# A nanobody interface with the FKBP-type domain of trigger factor

The target is the FKBP-type peptidyl-prolyl isomerase domain of trigger factor, a ribosome-associated chaperone, from Mesorhizobium japonicum. The site considered here is rich in aromatic residues. Strands contribute Y8, Q25, F57 and F73, a helix contributes F38, and loops supply G19, the stretch from S31 to I35, and P58, N60, Y61 and Q62.

Target sequence: GDRVSIDYVGKIDGEAFAGGAGTDQLLVLGSKEFIPGFEDQLIGTKAGDEKQVTVTFPENYQAAHLAGKEATFDVTVKEVSKPGEL

Starting nanobody sequence (121 residues): QVQLQESGGGLVQAGGSLRLSCAASGRTDIIAVMGWFRQAPGKEREFVAAIKWHDGDTNYADSVKGRFTISRDNAKNTVYLQMNSLKPEDTAVYYCAAKSSTNSLRRFNYWGQGTQVTVSS

This is the structural model for those sequences.
Amino acid sequence: GDRVSIDYVGKIDGEAFAGGAGTDQLLVLGSKEFIPGFEDQLIGTKAGDEKQVTVTFPENYQAAHLAGKEATFDVTVKEVSKPGEL
Amino acid sequence: QVQLQESGGGLVQAGGSLRLSCAASGRTDIIAVMGWFRQAPGKEREFVAAIKWHDGDTNYADSVKGRFTISRDNAKNTVYLQMNSLKPEDTAVYYCAAKSSTNSLRRFNYWGQGTQVTVSS
């Protein structure tokens, strides 16, 4: 899948939470590096897009205060590279 | 690629102690966090403890706080889990895990084979 550079801010019940924000995060869509459901919602996005991504943290998540909770992320897509591009 | 190998599991009476070890090999230069998960029969795998590789900062599941201690030996690329005051509820297969980022949204993506810990009453 495409490689994206993103900024994001996540909220649970409308409140930002520790560890929920990121800047300049590189992610290959479909790599399964991020929590389930996150990457799929960014497929087809273009540089400059802003998208709201909603996911539920797995019940067995490594951060117990997040496990099983639904979070909404405001994501800004800054760059998109197709496979094989640098 | 990071390879992880656990050791130190076994059978212990309730109230006893065990120390688990996990040695990392391969691309160990990319390790940012190592930790332990466990899976009891019929249950989902659950987080136990993690340690940030570079500063030693630790995080524990509530169920093990005060009883378990995670530590690291950077020179040996090894993490340890000292398990004290063991209870039958701690019976599980324990998995070592690693990830290449401290980002909370990124999953642990390297896993060991697991080591059985059985706590008898």

Numbering is sequential along each chain and follows no antibody scheme. All replacements are in the binder. Every structure and binding outcome below is a computational estimate, and none has been measured. The starting design cannot be placed on the target with confidence.

## CDR3 and the target loops around F34 and Y61

Trial 1 introduces S104V/R106Y/N109H into CDR3, and predicted affinity rises. The binder now adopts a defined pose. Its V104 rests against target G19 and Y61, with a backbone hydrogen bond to Y61, while its Y106 lies against target E33 and F34 and its H109 against target K32 and E33. Valine and tyrosine plausibly suit these aromatic neighbours better than a small polar serine and a charged arginine, although no single replacement can be credited. All three are carried forward.

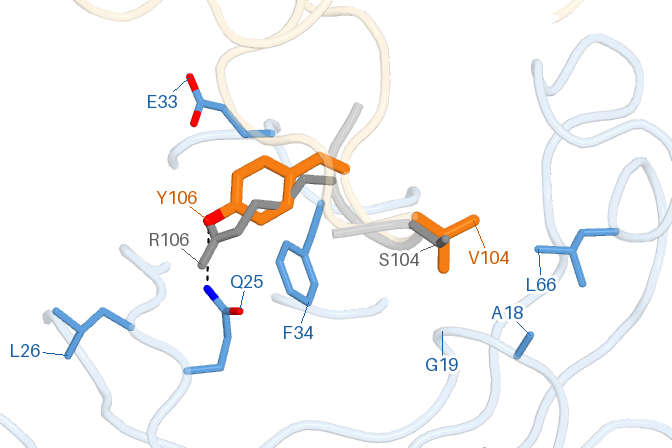
R106Y and S104V near target G19, Q25, E33 and F34, with old side chains in gray, new ones in orange and target residues in blue. In every panel, a dashed line is a polar contact in that particular model; the description keeps to bonds found in a majority of the models.

In trial 2, N59G/R107S should leave affinity about level in silico. In the binder's CDR2, glycine gives up the hydrogen bond from N59 to the backbone of target Q62. At binder position 107, serine loses arginine's hydrogen bonds to the backbone of target K32 and F34 and touches I35 instead of F34, while the backbone-to-backbone bond with E33 survives. The lost bonds seem to contribute little in this setting, or are offset. The trial 1 design remains the best so far.

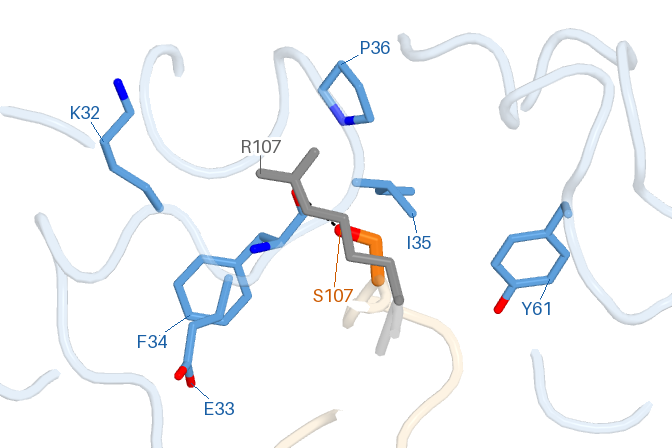
R107S with target K32, E33, F34, I35 and Y61.

Trial 3 tests R107F alone and gives a large predicted gain. The backbone bond to target E33 persists, and arginine's bonds to the K32 and F34 backbone give way to contact between the phenyl ring and target I35, P58, N60 and Y61. A flat, nonpolar ring appears well matched to a surface formed largely by isoleucine, proline and tyrosine, and it links the two target loops. This gain belongs to one replacement, and F107 is kept.

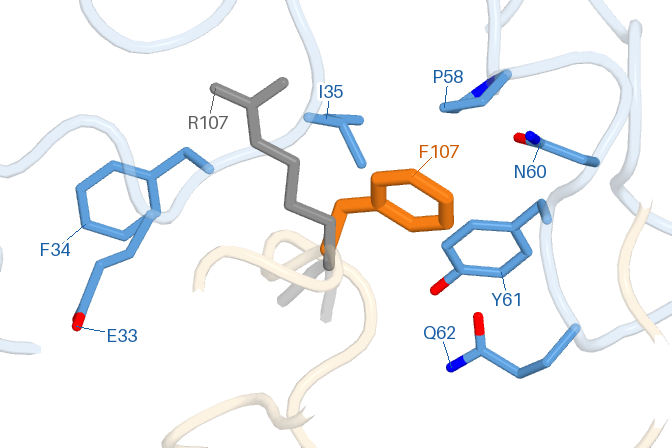
R107F with target E33, I35, P58, N60 and Y61.

In trial 4, the pair Y106F/Y110W probably binds more tightly than the best design so far, according to the model. Binder F106 meets target E33 and F34 just as tyrosine did, and binder W110 only grazes E33, to which Y110 had a hydrogen bond. These contacts do not explain the improvement. Both replacements are retained, and this variant becomes the best design so far.

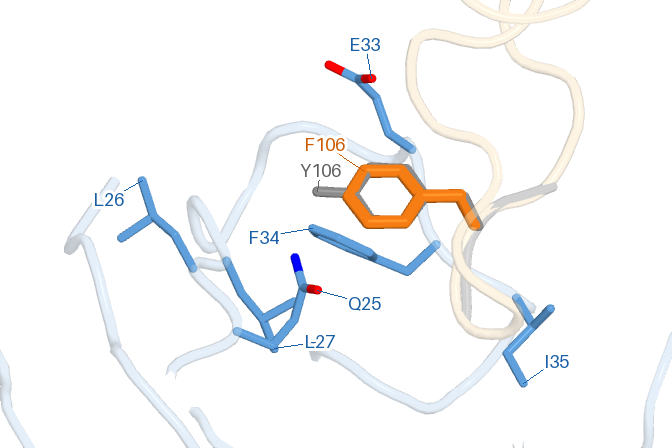
Y106F with target Q25, L27, E33 and F34.

## The hydrophobic centre of the site

Should the binder carry V104I/L105F/F106L, as in trial 5, its predicted affinity falls sharply. No reliable pose remains. Beforehand, binder V104 touches target G19, F57 and Y61, and F106 covers target E33 and F34. Between them, L105 reaches target Y8, F38 and F73 and shares a backbone hydrogen bond with I35. All the new residues are hydrophobic, so shape is the likelier problem, with larger side chains at 104 and 105 and no ring at 106. The variant is not kept.

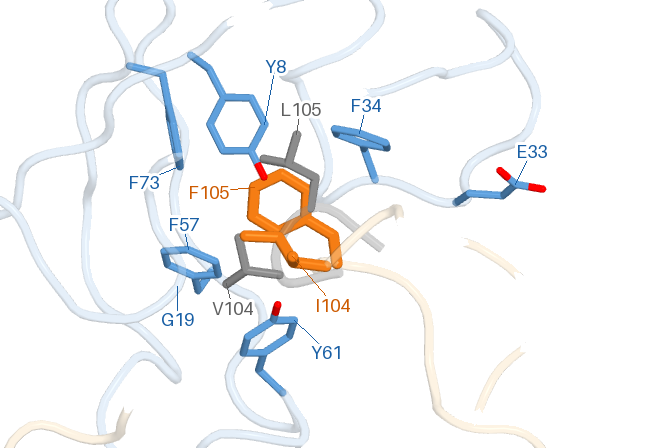
L105F and V104I with target Y8, G19, F57, Y61 and F73.

In trial 6, F106Y/F107Y should lower affinity in silico. Each binder ring gains a hydroxyl and largely keeps its neighbours. Y106 additionally touches target L27, and Y107 forms a hydrogen bond to target N60. The added contacts bring no net benefit, perhaps because a partly buried hydroxyl gives up more in hydration than it recovers. Both phenylalanines stay.

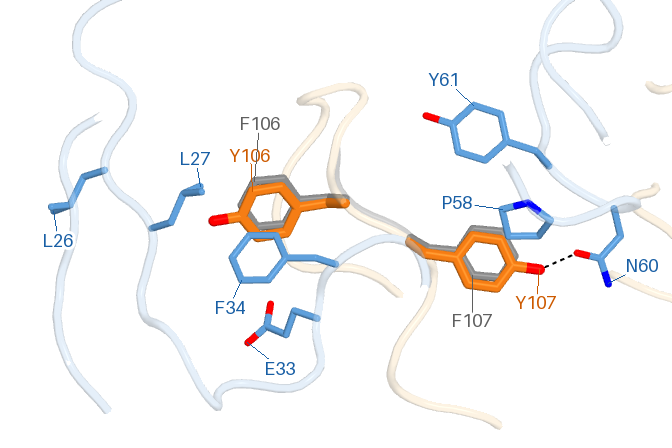
F107Y and F106Y with target L27, E33, F34, N60 and Y61.

Trial 7, F107W, gives a large predicted loss. Tryptophan retains the backbone bond to target E33 and the same partners, I35, P58, N60 and Y61, but the adjacent binder residue F108 loses contact with target Q62. The bulkier ring may fit only by displacing its neighbour, which suggests a size limit at 107. F107 is retained.

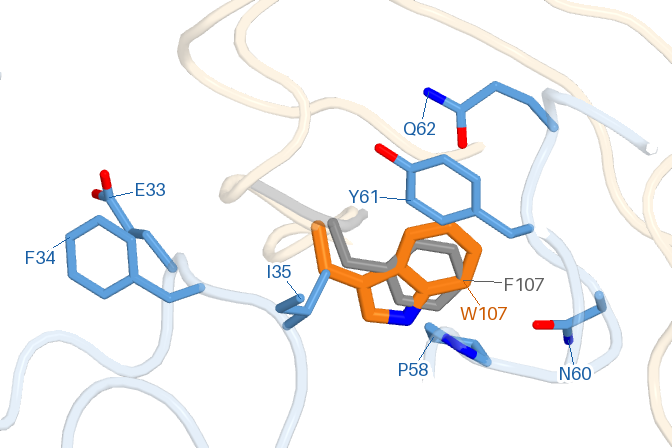
F107W with target I35, P58, N60, Y61 and Q62.

## Polar contacts at target Q25, E33 and Q62

In trial 8, K99E/H109L is modelled as binding far more weakly than the best design so far. The complex loses its defined pose. Previously, binder K99 donates a hydrogen bond to target Q62, and binder H109 lies along target K32 and E33 while bonding to the K32 backbone. Glutamate reverses the charge at 99, and a leucine side chain cannot form hydrogen bonds. Either change could be responsible, and neither is adopted.

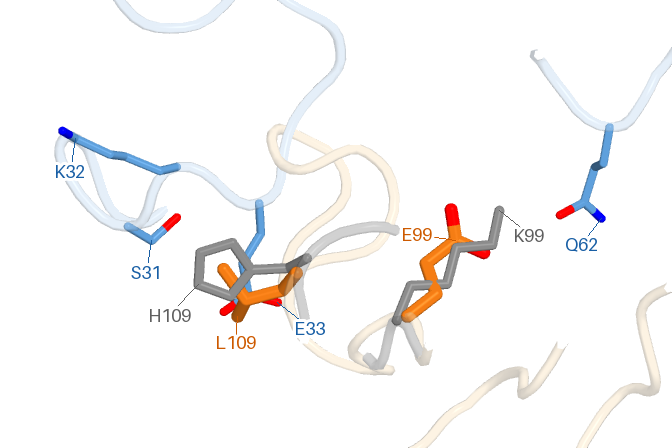
H109L and K99E, laid onto the earlier design's pose, with target S31, K32, E33 and Q62.

With S100E/N103K/F106Y in trial 9, the binder's predicted affinity falls. Binder S100 had a hydrogen bond to target E33, whereas E100 puts a negative charge beside that acidic side chain. Binder K103 keeps asparagine's bond to target Q25 but loses the one to Y8, and binder H109 loses its bond to the target K32 backbone. Binder Y106 gains a bond to Q25, and L105 gains contact with target F34 and I35. Repulsion and lost bonds plausibly outweigh these additions, so the variant is set aside.

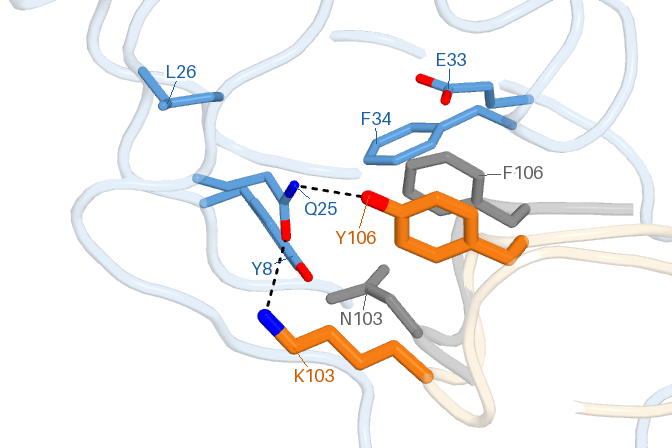
F106Y and N103K with target Y8, Q25, E33 and F34.

## CDR3 side chains facing target E33 to I35

In trial 10, F107S/W110R should lower affinity markedly in silico. Binder S107 keeps only the backbone bond to target E33, and R110 makes no persistent contact. Elsewhere in the binder, L105 gains target F34, I35 and F57, but F37 leaves target N60, N59 loses its bond to Q62 and V104 leaves F57. Serine was tolerated in trial 2, where it replaced arginine. Here it replaces the ring that brought a large predicted gain, the likely cause of the drop, though W110R may contribute. Neither is kept.

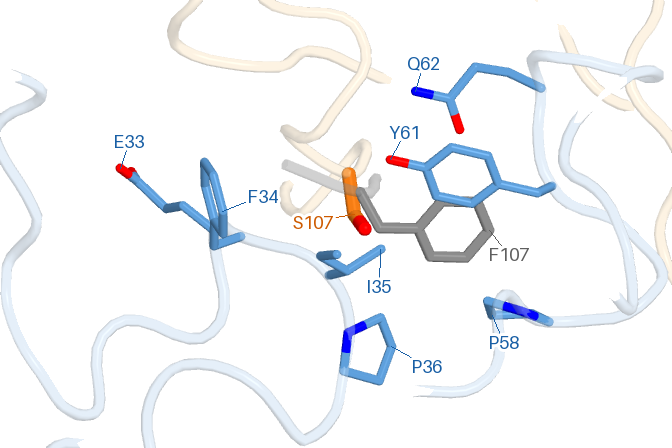
F107S with target E33, I35, P58 and Y61.

Trial 11, N59T/F107L, gives a large predicted loss. Binder L107 touches target E33, F34, I35, P36 and Y61 but no longer reaches P58 or N60, and binder T59 lacks the bond to the target Q62 backbone. Binder F106 gains target Q25, while F37 loses N60 and H109 loses its K32 backbone bond. Since removing N59 was tolerated in trial 2, leucine's failure to span the ring's footprint is the likelier explanation, although it is not isolated. The variant is discarded.

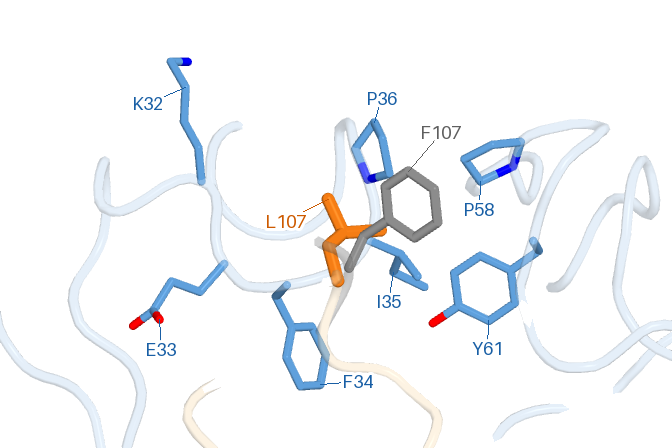
F107L with target F34, I35, P36, P58 and Y61.

In trial 12, L105I/F106W is expected to bind far more weakly than the best design so far. The model finds no dependable pose. Isoleucine branches closer to the backbone and may not follow binder L105 into the pocket of target Y8, F38 and F73, while tryptophan may be too broad for the place of binder F106 against target E33 and F34. Their effects cannot be separated, and both are dropped.

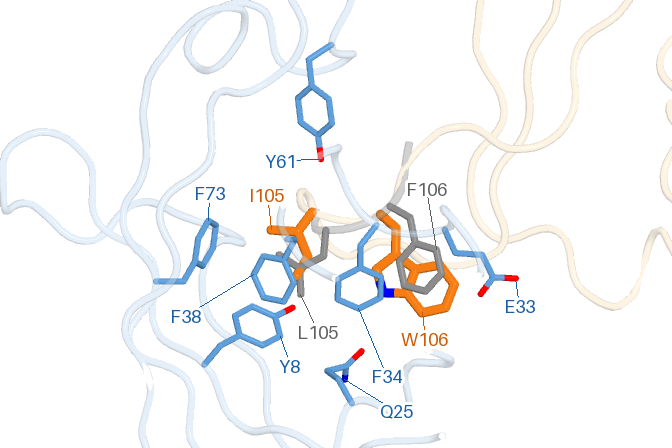
L105I and F106W with target Y8, E33, F34, F38 and F73.

Should the binder carry F106L alone, as in trial 13, its predicted affinity falls steeply. Leucine still touches target E33 and F34, but binder F107 loses contact with target I35. The ring at 106 may therefore both cover F34 and help seat its neighbour. This replacement could also account for much of the loss in trial 5. F106 stays.

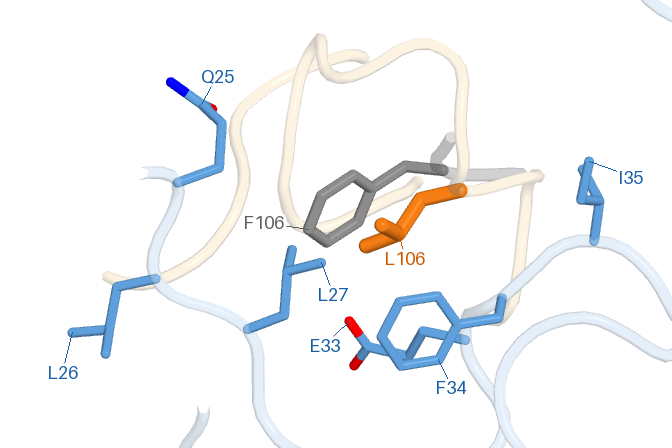
F106L with target Q25, E33, F34 and I35.

## Residues around target Q62 and K32

In trial 14, F108L should reduce affinity greatly in silico. Binder F108 rests against target Q62, and with leucine there the binder cannot be placed reliably. That is a large effect for so limited a contact, so the ring may also support the conformation of CDR3. F108 is retained.

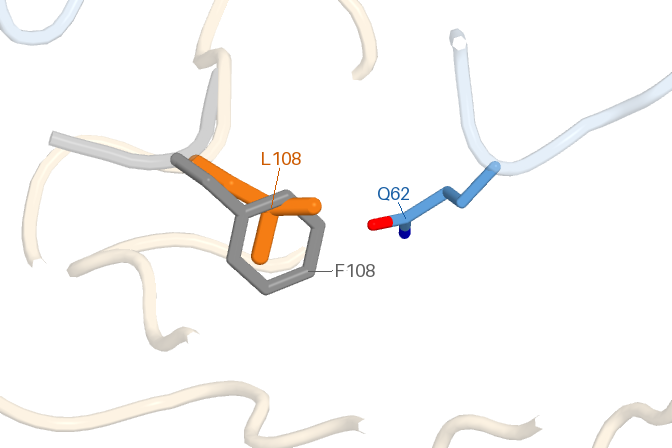
F108L with target Q62.

Trial 15, A50T in CDR2, gives a large predicted loss. Both alanine and threonine only brush target Q62, but binder F108 loses its contact with that residue, as it did in trial 7. The larger, branched threonine may crowd the binder surface around Q62. A50 stays.

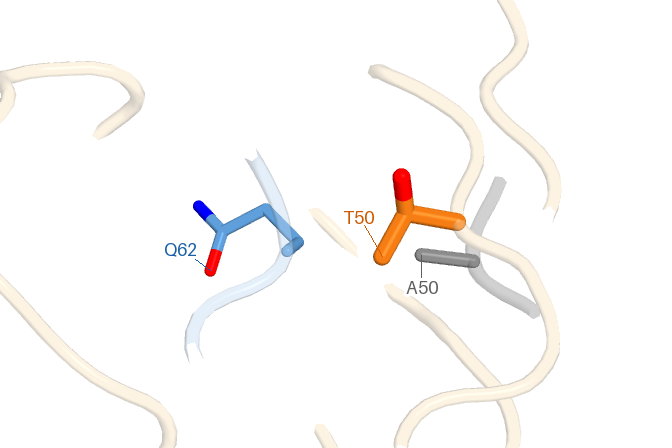
A50T with target Q62.

In trial 16, V33L/N59S/K99T is modelled as binding much more weakly than the best design so far. Binder position 33, in CDR1, remains marginal to target Q62. The shorter S59 and T99 lose the hydrogen bonds that binder N59 and K99 made to Q62, and binder H109 loses both its bond to and its packing against target K32. Weakened anchoring at both loops could explain the result, with no single replacement clearly responsible. None is adopted.

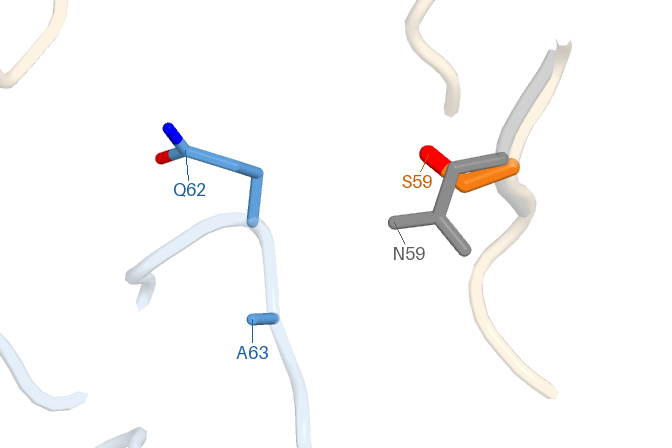
N59S with target Q62 and A63.

With F106R/H109K in trial 17, the binder's predicted affinity falls sharply. No trustworthy pose is obtained. Binder F106 had covered target E33 and F34, and binder H109 had bonded to the target K32 backbone. Positive charges might seem suited to E33, but they replace two rings with flexible chains, and lysine at 109 could be repelled by K32. The variant is not kept.

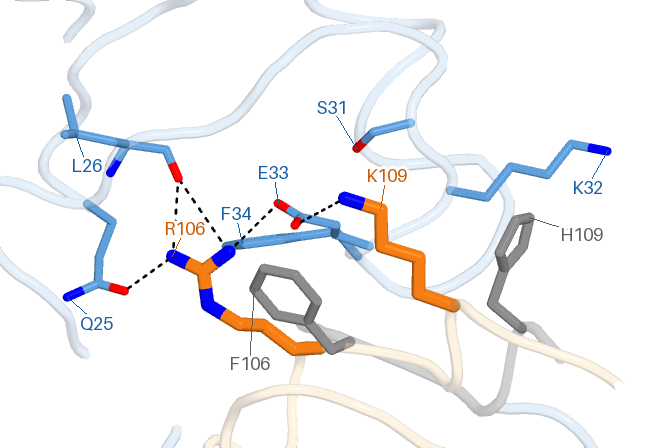
F106R and H109K with target K32, E33 and F34.

## The whole complex

The best design overall comes from trial 4 and differs from the start by S104V/R106F/R107F/N109H/Y110W. Its predicted binding is far stronger, and its interface is modelled with confidence. CDR3 supplies most of the contacts, supported by N59 in CDR2 and by the binder framework, where F37 and R45 meet target N60 and F47 meets target Q62.

Final sequence: QVQLQESGGGLVQAGGSLRLSCAASGRTDIIAVMGWFRQAPGKEREFVAAIKWHDGDTNYADSVKGRFTISRDNAKNTVYLQMNSLKPEDTAVYYCAAKSSTNVLFFFHWWGQGTQVTVSS

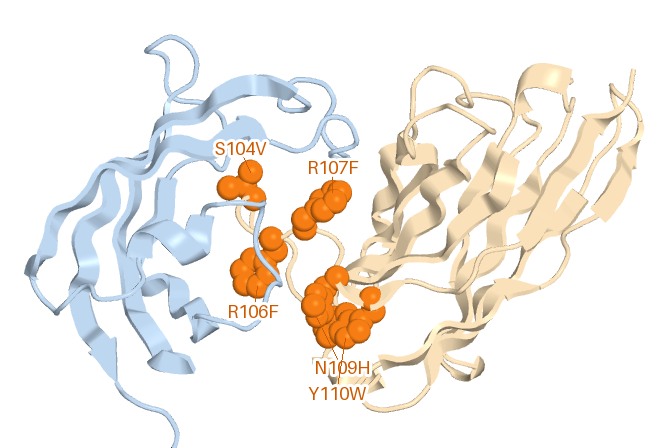
The final complex, with the target in pale blue, the binder in pale orange and the side chains that differ from the start as orange spheres.

## What the target asks of a binder

The predictions favor a closely fitted hydrophobic run at binder positions 104 to 108, secured by backbone hydrogen bonds to target E33, I35 and Y61. Phenylalanine is preferred at 106 against target F34, at 107 against I35, P58, N60 and Y61, and at 108 against Q62, and each is supported by a single replacement. Valine at 104 and leucine at 105, the latter among target Y8, F38 and F73, are also favored, though they were varied only in combination.

Around this core, again on evidence from combined replacements, the predictions favor hydrogen-bonding side chains: binder K99 and N59 toward target Q62, S100 toward E33, N103 toward Y8 and Q25, and H109 toward the K32 backbone. W110 accompanies a predicted gain but has no clear role in the contacts.

The models argue against leucine in place of any of the three phenylalanines, tryptophan at 107, added hydroxyls on the 106 and 107 pair, and threonine in place of the small A50. Like charges beside target E33 or K32 also appear best avoided. At this site, side-chain shape seems to matter more than added hydrophobic bulk or an extra hydrogen bond.